Designing a minibinder against ribosomal protein uS17

The surface that the binder covered on uS17, a protein of the small ribosomal subunit, consisted of beta strands and neighboring loops. It was rich in lysine and arginine, with aromatic and aliphatic side chains lying among them. The binder, a helical protein of 92 residues, met it with two helices.

Target sequence: MSELNSTNPVATSPTPTAAAAGPAPVRRGQRKERIGVVVSNKMHKTIVVRVERRFPHPRYGKIITAYKKFYAHDETNQAQVGDRVRIMECRPLSKTKRWRLVEILERAAATPAASA

Starting binder sequence: LMELIRLEDRMYDEIERFRYRAYRLRDGRRIDRAFDVIIRAYRLQKRLNDAVISIMNRGPDSEEARREIRRTYREVSREYRRLRRRMRAILQ

This is the structural model for those sequences.
Amino acid sequence: MSELNSTNPVATSPTPTAAAAGPAPVRRGQRKERIGVVVSNKMHKTIVVRVERRFPHPRYGKIITAYKKFYAHDETNQAQVGDRVRIMECRPLSKTKRWRLVEILERAAATPAASA
Amino acid sequence: LMELIRLEDRMYDEIERFRYRAYRLRDGRRIDRAFDVIIRAYRLQKRLNDAVISIMNRGPDSEEARREIRRTYREVSREYRRLRRRMRAILQ
Repeated sequence: MSELNSTNPVATSPTPTAAAAGPAPVRRGQRKERIGVVVSNKMHKTIVVRVERRFPHPRYGKIITAYKKFYAHDETNQAQVGDRVRIMECRPLSKTKRWRLVEILERAAATPAASA
Repeated sequence: LMELIRLEDRMYDEIERFRYRAYRLRDGRRIDRAFDVIIRAYRLQKRLNDAVISIMNRGPDSEEARREIRRTYREVSREYRRLRRRMRAILQ
């Protein structure tokens, strides 16, 4: 009957980072950080990171989930699809890239595709 | 393509700021209106984000891609302007 609003959200929900309403809006001039899952690394030195935002409706209590994909620079092409990563706002590296990979927080589980 | 990505960034920041302020509202009607706007804004943001990803994957230089970029920019900008006006009205 009901649609699954999020695919496999449980794997991302237990993370203690900014899982609540998130931090207050960042003042101008401060570097912003995002945490998400790599969904593509097909481009040279560029990854696509999907960031999830979850927040409750204050009257109904229902969790509203929103996603946005960010383009981040990965100088050494080290991130793989499925990795949970931290990206940080940086000086524009190009007209389209304002984010860079800072840290791989969790590797995807041993990839069955590589084993298969 | 740059104009879509810049619009996307502005929308992200503005929606986040509005959501933060909306949690501080105390009037039930204003809260309901605020979160209706937030949901609509996130839906619009997703449409823009999906379009940007699609265009990047297919190549942004074709004539078809350039027409899609201009159309998407006009449509999203128009819809977002309406949402932004509602945001301002709610916060007054």

All structures and binding effects described here were predicted by computation, and none should be taken as an experimental finding. Each mutant was made from the working design, the best one found up to that point, and compared with it. Mutations always refer to the binder.

The first mutant was Ile5Thr, in the first helix, where isoleucine only grazed the target's Thr96. It was a better predicted binder and became the working design. Threonine made similarly faint contact, now with the target's Lys95. A smaller, polar side chain may have suited this edge of the interface, but the contacts did not explain the gain.

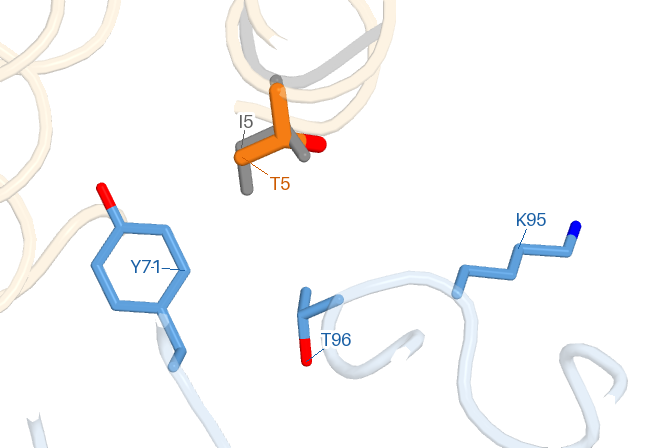
Ile5Thr near target Tyr71, Lys95 and Thr96, with the old side chain in gray, the new one in orange and target residues in blue. Here and below, any dashes link polar atoms that lie close in one sampled model; the discussion ignores those that don't recur across predictions.

Glu8Tyr changed a first-helix glutamate that lay against the target's Lys68 and formed a salt bridge with it. The calculation strongly disfavored this mutant. No reliable binding arrangement emerged, so the tyrosine's contacts could not be read. A neutral ring cannot form a salt bridge, and the loss of charge pairing was a plausible cause.

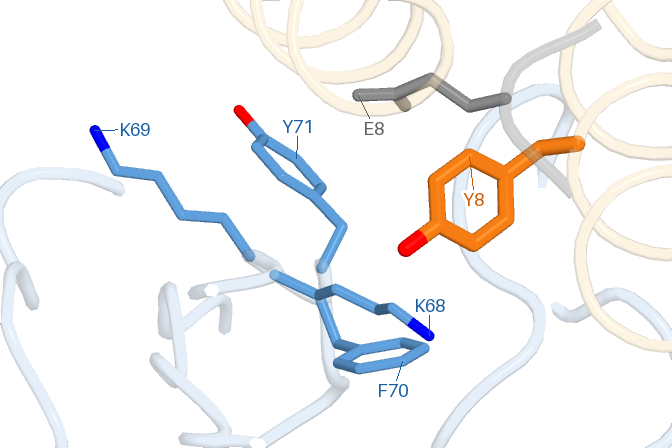
Glu8Tyr with target Lys68, Lys69, Phe70 and Tyr71.

In the second helix, Asn49Gln lengthened a side chain that touched the target's Lys69 and hydrogen bonded to its backbone. The mutant was superior by the score and was carried forward. Glutamine bonded instead to the backbone of the target's Tyr67 and rested against both Tyr67 and Lys69. The binder settled into a new position, in which its Glu8 traded Lys68 for Lys69, its Tyr12 met Tyr67, and its Gln45 also bonded to the Tyr67 backbone. The extra methylene probably let the amide reach a backbone group that allowed a better overall fit.

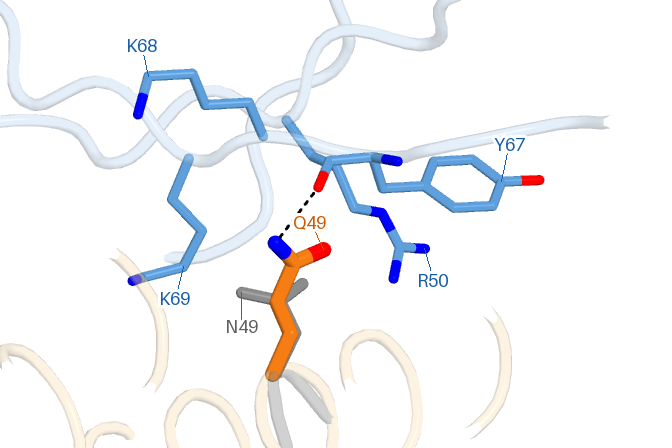
Asn49Gln with target Arg50, Tyr67, Lys68 and Lys69, the earlier binder superimposed on the new pose.

Asp61Glu altered a binder loop residue that had no lasting contact with the target. The score was essentially unchanged, and the mutation was not kept. Glutamate also stayed clear of the target, as was reasonable for a conservative change outside the interface. A hydrogen bond appeared between the binder's Tyr12 and the target's Arg53, without evident benefit.

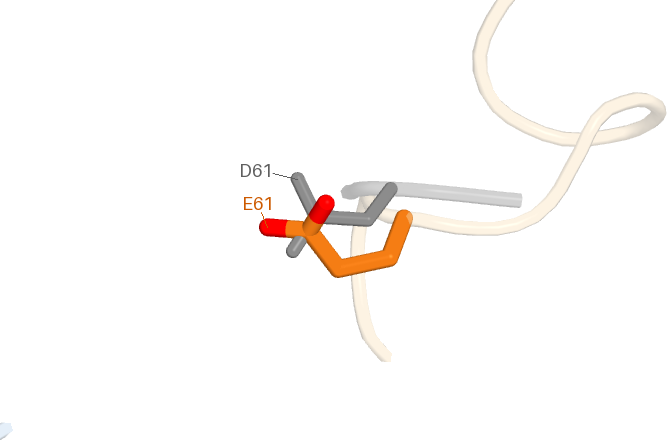
Asp61Glu, with no target residue near enough to be drawn.

Asp32Val/Asp50Ala replaced two acids in the second helix. Asp32 lay against the target's Arg59 and Tyr60, with a salt bridge to the former and a hydrogen bond to the latter, while Asp50 paired with the target's Arg50. Together the mutations were predicted to destabilize the complex greatly. Val32 merely brushed the target's Pro58, Ala50 had no stable partner, and the binder moved, its Glu8 returning to Lys68. Removing negative charge from opposite a basic surface was the likely fault, although the two mutations could not be judged separately.

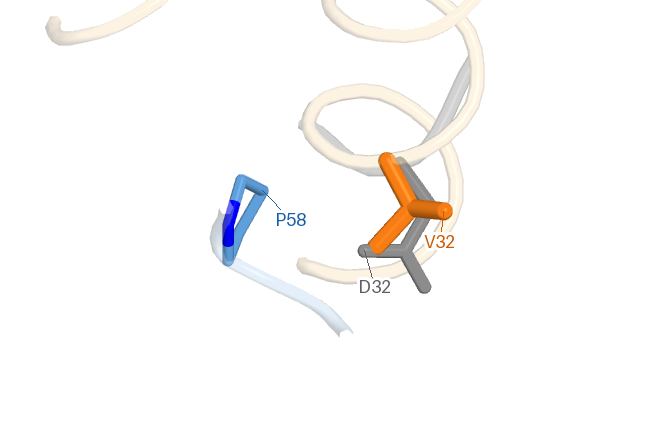
Asp32Val with target Pro58, the earlier binder superimposed on the new pose.

Asp50Leu changed only the aspartate paired with the target's Arg50. It gave a much poorer predicted binder. Leucine found no regular contact, and the binder slid, losing the bridge from its Glu8 to Lys69 and the contact from its Tyr12 to Tyr67. A substitution here was thus costly even with Asp32 retained, perhaps because the acid helped to hold the helix in register.

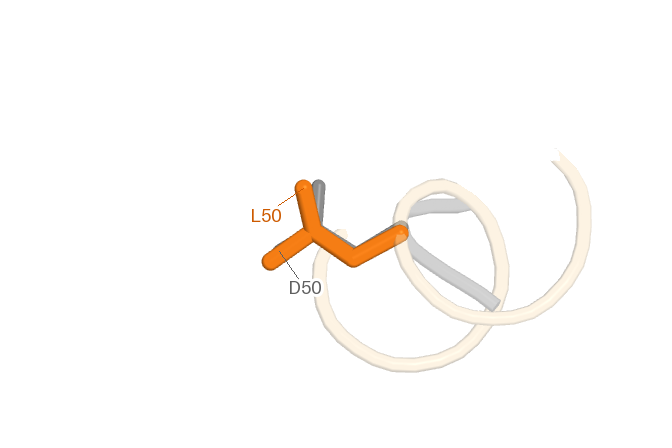
Asp50Leu, the earlier binder superimposed on the new pose, with no target residue near enough to be drawn.

Arg19Ile replaced a first-helix arginine that leaned on the target's Phe55. This mutant was far inferior by the score. Isoleucine still touched Phe55 and also met the target's Pro23, but the binder was displaced and again lost the Glu8 bridge to Lys69 and the Tyr12 contact with Tyr67. A side chain branched at its beta carbon may have fitted less easily between helix and ring than the flexible stem of arginine.

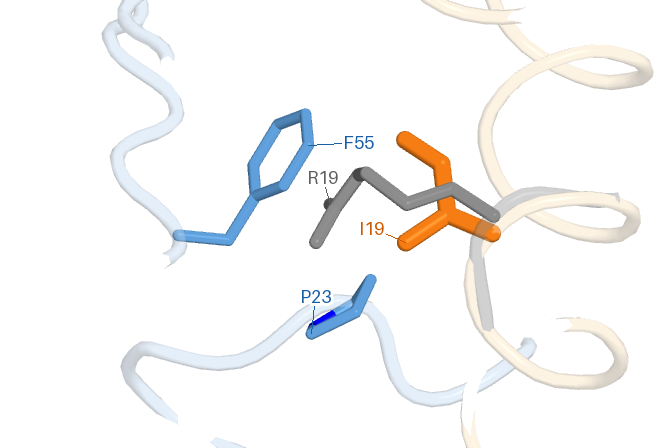
Arg19Ile with target Pro23 and Phe55, the earlier binder superimposed on the new pose.

Ile39Tyr/Tyr42Met changed the middle of the second helix, where Ile39 contacted the target's Ile64 and Tyr42 covered its Phe55 and Ala66. The pair was heavily disfavored by the calculation. Met42 reached Phe55, Ile64 and Ala66, but Tyr39 made no consistent contact, and the repositioned binder lost the links from its Tyr12 and Gln45 to Tyr67. The hydrophobic patch seemed to need a particular shape as well as nonpolar atoms, though either mutation could have been responsible.

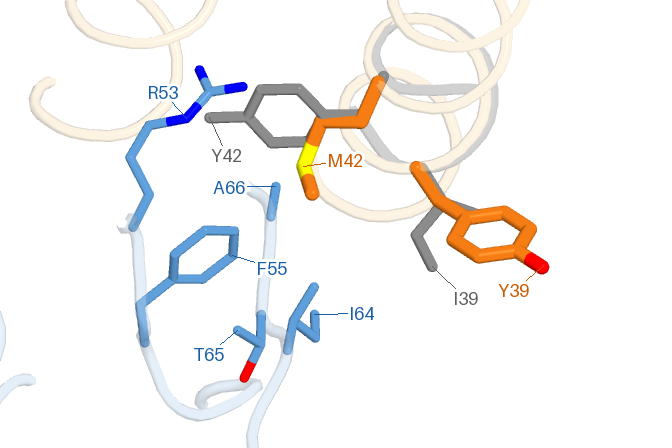
Ile39Tyr/Tyr42Met with target Arg53, Phe55, Ile64, Thr65 and Ala66, the earlier binder superimposed on the new pose.

Tyr23Ala shortened a first-helix residue that lay against the target's Pro58 and hydrogen bonded to the backbone of its Pro56. Predicted binding was much poorer, and the model could not place the binder with confidence. Tyrosine offers a flat face to a proline ring and a hydroxyl to a backbone carbonyl. Alanine offers neither, so the mutation probably removed an anchor on this target loop.

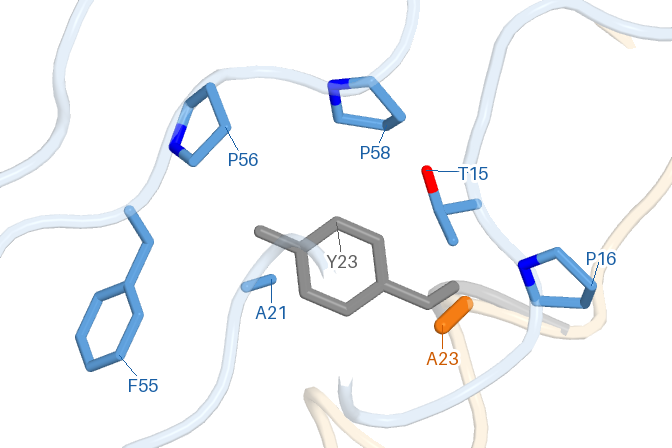
Tyr23Ala laid onto the earlier pose, with target Thr15, Pro16, Ala21, Phe55, Pro56 and Pro58.

Glu16Leu acted on a first-helix glutamate that had bridged to the target's Arg53 in the starting design but by now only skimmed it. The calculation showed no real preference, and glutamate stayed. Leucine made no persistent contact. Apparently an acid so loosely engaged could be given up at little cost.

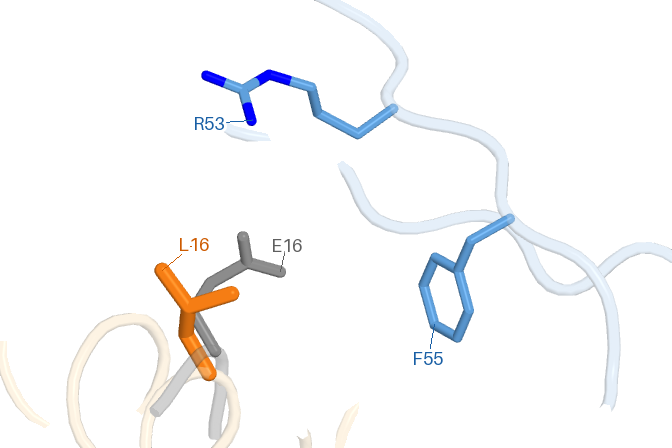
Glu16Leu with target Arg53 and Phe55.

Glu16Asp/Gln45His shortened that same acid next to Arg53 and replaced the second-helix glutamine that bonded to the backbone of the target's Tyr67. The combination was predicted to stabilize the complex and became the working design. Asp16 lightly touched the target's Arg53 and Phe55, while His45 kept only slight contact with Tyr67. The binder's Tyr12 gained a hydrogen bond to Arg53, but that bond had also appeared with Asp61Glu to no effect. The contacts therefore left the gain unexplained, and neither mutation could be credited alone.

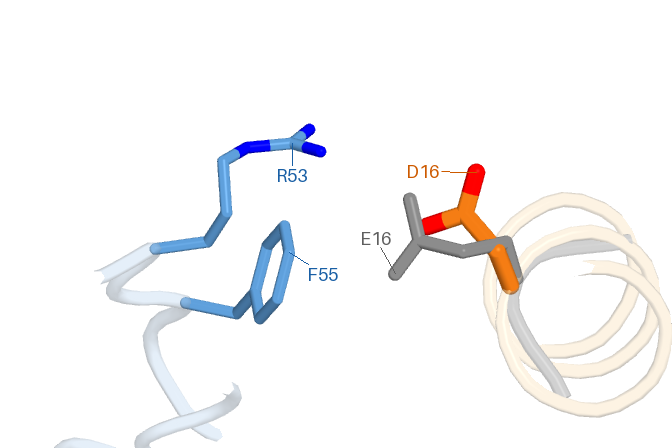
Glu16Asp with target Arg53 and Phe55.

Gln49Val replaced a glutamine that now hydrogen bonded to the target's Arg50 as well as the Tyr67 backbone, while resting against Tyr67 and Lys69. The mutant was inferior by the score. Valine scarcely reached Lys69, and the binder's Tyr42 lost touch with Ile64. The likely reason was that valine had neither the length nor the polar tip needed to make those bonds.

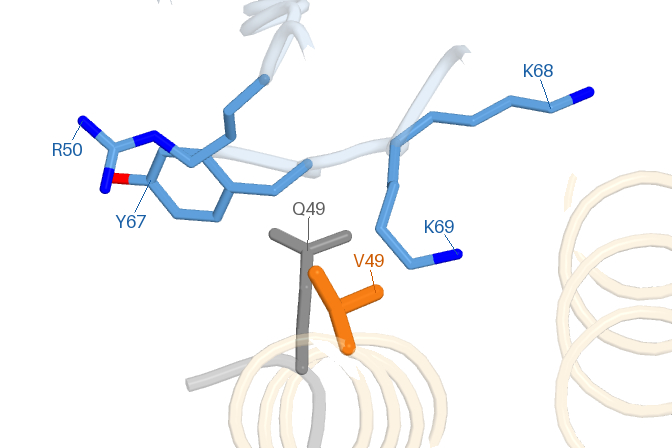
Gln49Val with target Arg50, Tyr67, Lys68 and Lys69.

Glu8Gly removed the side chain that lay along the target's Lys69 and paired with its charge. A large destabilization of the complex was predicted. Glycine made no sustained contact, and the binder's Gln49 lost its bond to Arg50 and its side-chain contact with Tyr67. Glycine can also weaken a helix, but since bulky tyrosine had fared badly here too, the missing carboxylate was the simplest shared explanation.

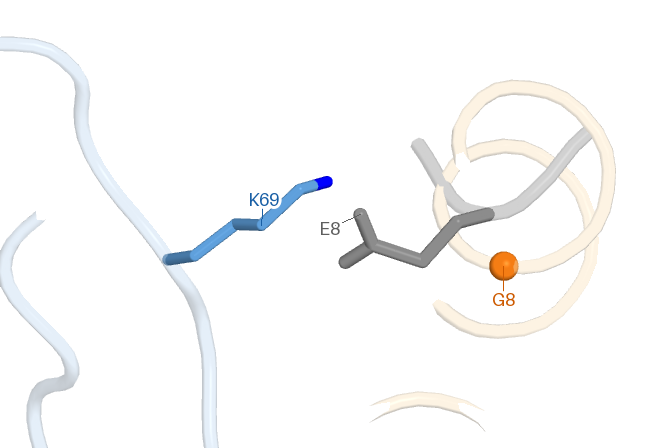
Glu8Gly with target Lys69.

Arg19Leu/Gln49Val changed the arginine that touched the target's Phe55, close to the like charge of Arg53, together with the glutamine bonded to Arg50 and Tyr67. The result was a poorer predicted binder. Leu19 kept the Phe55 contact, Val49 had no dependable partner, and the binder's Asp50 lost its bridge to Arg50. Since Gln49Val alone had caused a broadly similar setback, leucine showed no clear benefit or harm. This suggested that the larger penalty for isoleucine at position 19 arose from shape more than lost charge, although the working design had changed in between.

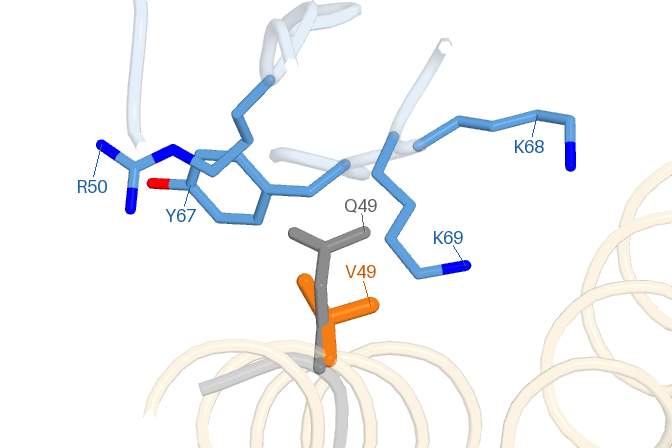
Gln49Val, in the Arg19Leu/Gln49Val mutant, with target Arg50, Tyr67, Lys68 and Lys69.

Glu8Phe/Tyr42Gln exchanged the acid paired with the target's Lys69 and the ring that covered its Phe55, Ile64 and Ala66. By the score this mutant was greatly inferior, and its placement on the target was too uncertain to assign contacts. Judging from the other mutants at position 8, loss of the acid may have been enough. A polar amide over the hydrophobic patch could have added to the cost, but was not tested alone.

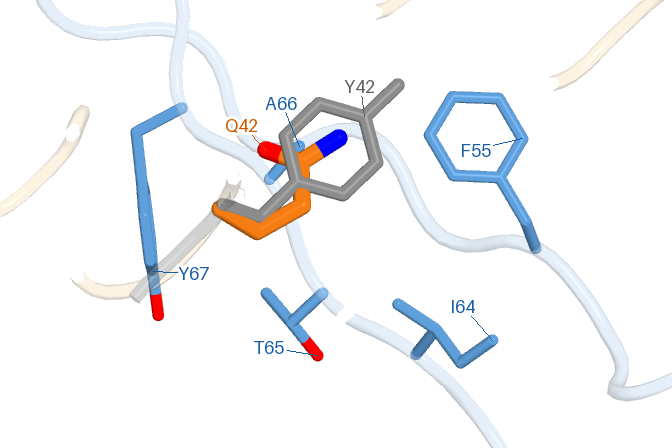
Tyr42Gln laid onto the earlier pose, with target Phe55, Ile64, Thr65, Ala66 and Tyr67.

Gln49Trp put a large ring in place of the amide that bonded to the target's Arg50 and Tyr67 backbone. The calculation disfavored it. Tryptophan spread over the target's Arg50, Tyr67, Lys68 and Lys69, but it made neither hydrogen bond, and the binder's Asp50 lost its salt bridge. Taken with asparagine and valine, this suggested that a polar group at the proper reach mattered more here than contact area.

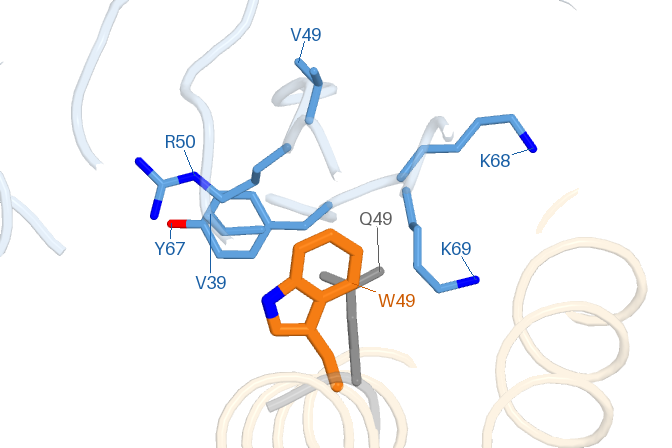
Gln49Trp with target Val39, Val49, Arg50, Tyr67, Lys68 and Lys69.

Val52Ala trimmed a second-helix residue in marginal contact with the target's Lys69. Predicted binding stayed about level, and valine was retained. Alanine made the same glancing contact, so the extra methyl groups of valine probably contributed little.

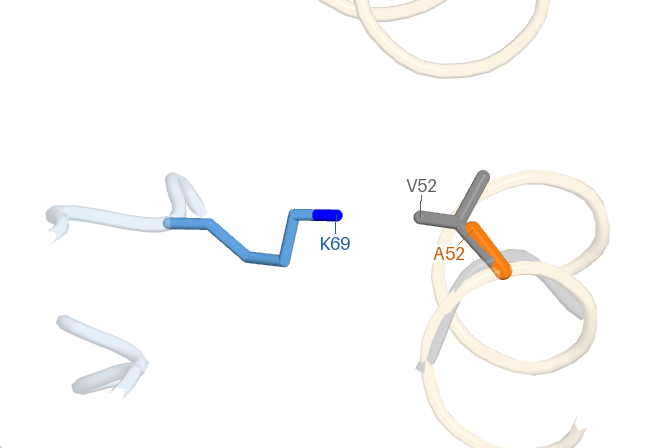
Val52Ala with target Lys69.

The best design overall was Ile5Thr/Glu16Asp/Gln45His/Asn49Gln. It was a far better predicted binder than the starting design, and its interface was modelled with confidence.

Final binder sequence: LMELTRLEDRMYDEIDRFRYRAYRLRDGRRIDRAFDVIIRAYRLHKRLQDAVISIMNRGPDSEEARREIRRTYREVSREYRRLRRRMRAILQ

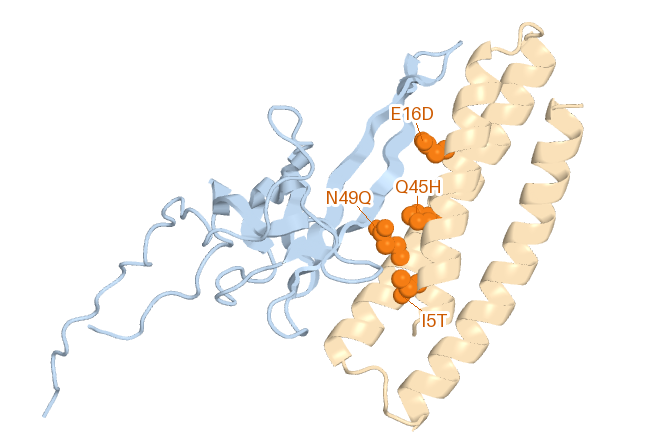
The whole final complex, with the target in pale blue, the binder in pale orange and side chains that differ from the start as orange spheres.

The predictions favored a binder that met this target's basic residues with well-placed acids, above all Glu8 opposite the target's Lys69 and Asp50 opposite its Arg50. Asp32, paired with Arg59, fitted that pattern but was never changed alone. They also favored tyrosine at binder position 23, against the target's Pro56 and Pro58, and glutamine at position 49, long enough to bond to Arg50 and the Tyr67 backbone. The binder's Phe35, Ile39 and Tyr42 covered the hydrophobic patch formed by the target's Phe55, Pro58, Ile64 and Ala66, although their separate contributions were not established.

The calculations argued against removing the acids at binder positions 8 and 50, cutting back Tyr23, placing isoleucine at 19, or giving up the amide at 49 for a hydrophobic side chain, whether small or large. They tolerated the changes tried at the loosely engaged positions 16, 52 and 61, and favored threonine at 5 and the pairing of Asp16 with His45 for reasons the contacts did not reveal.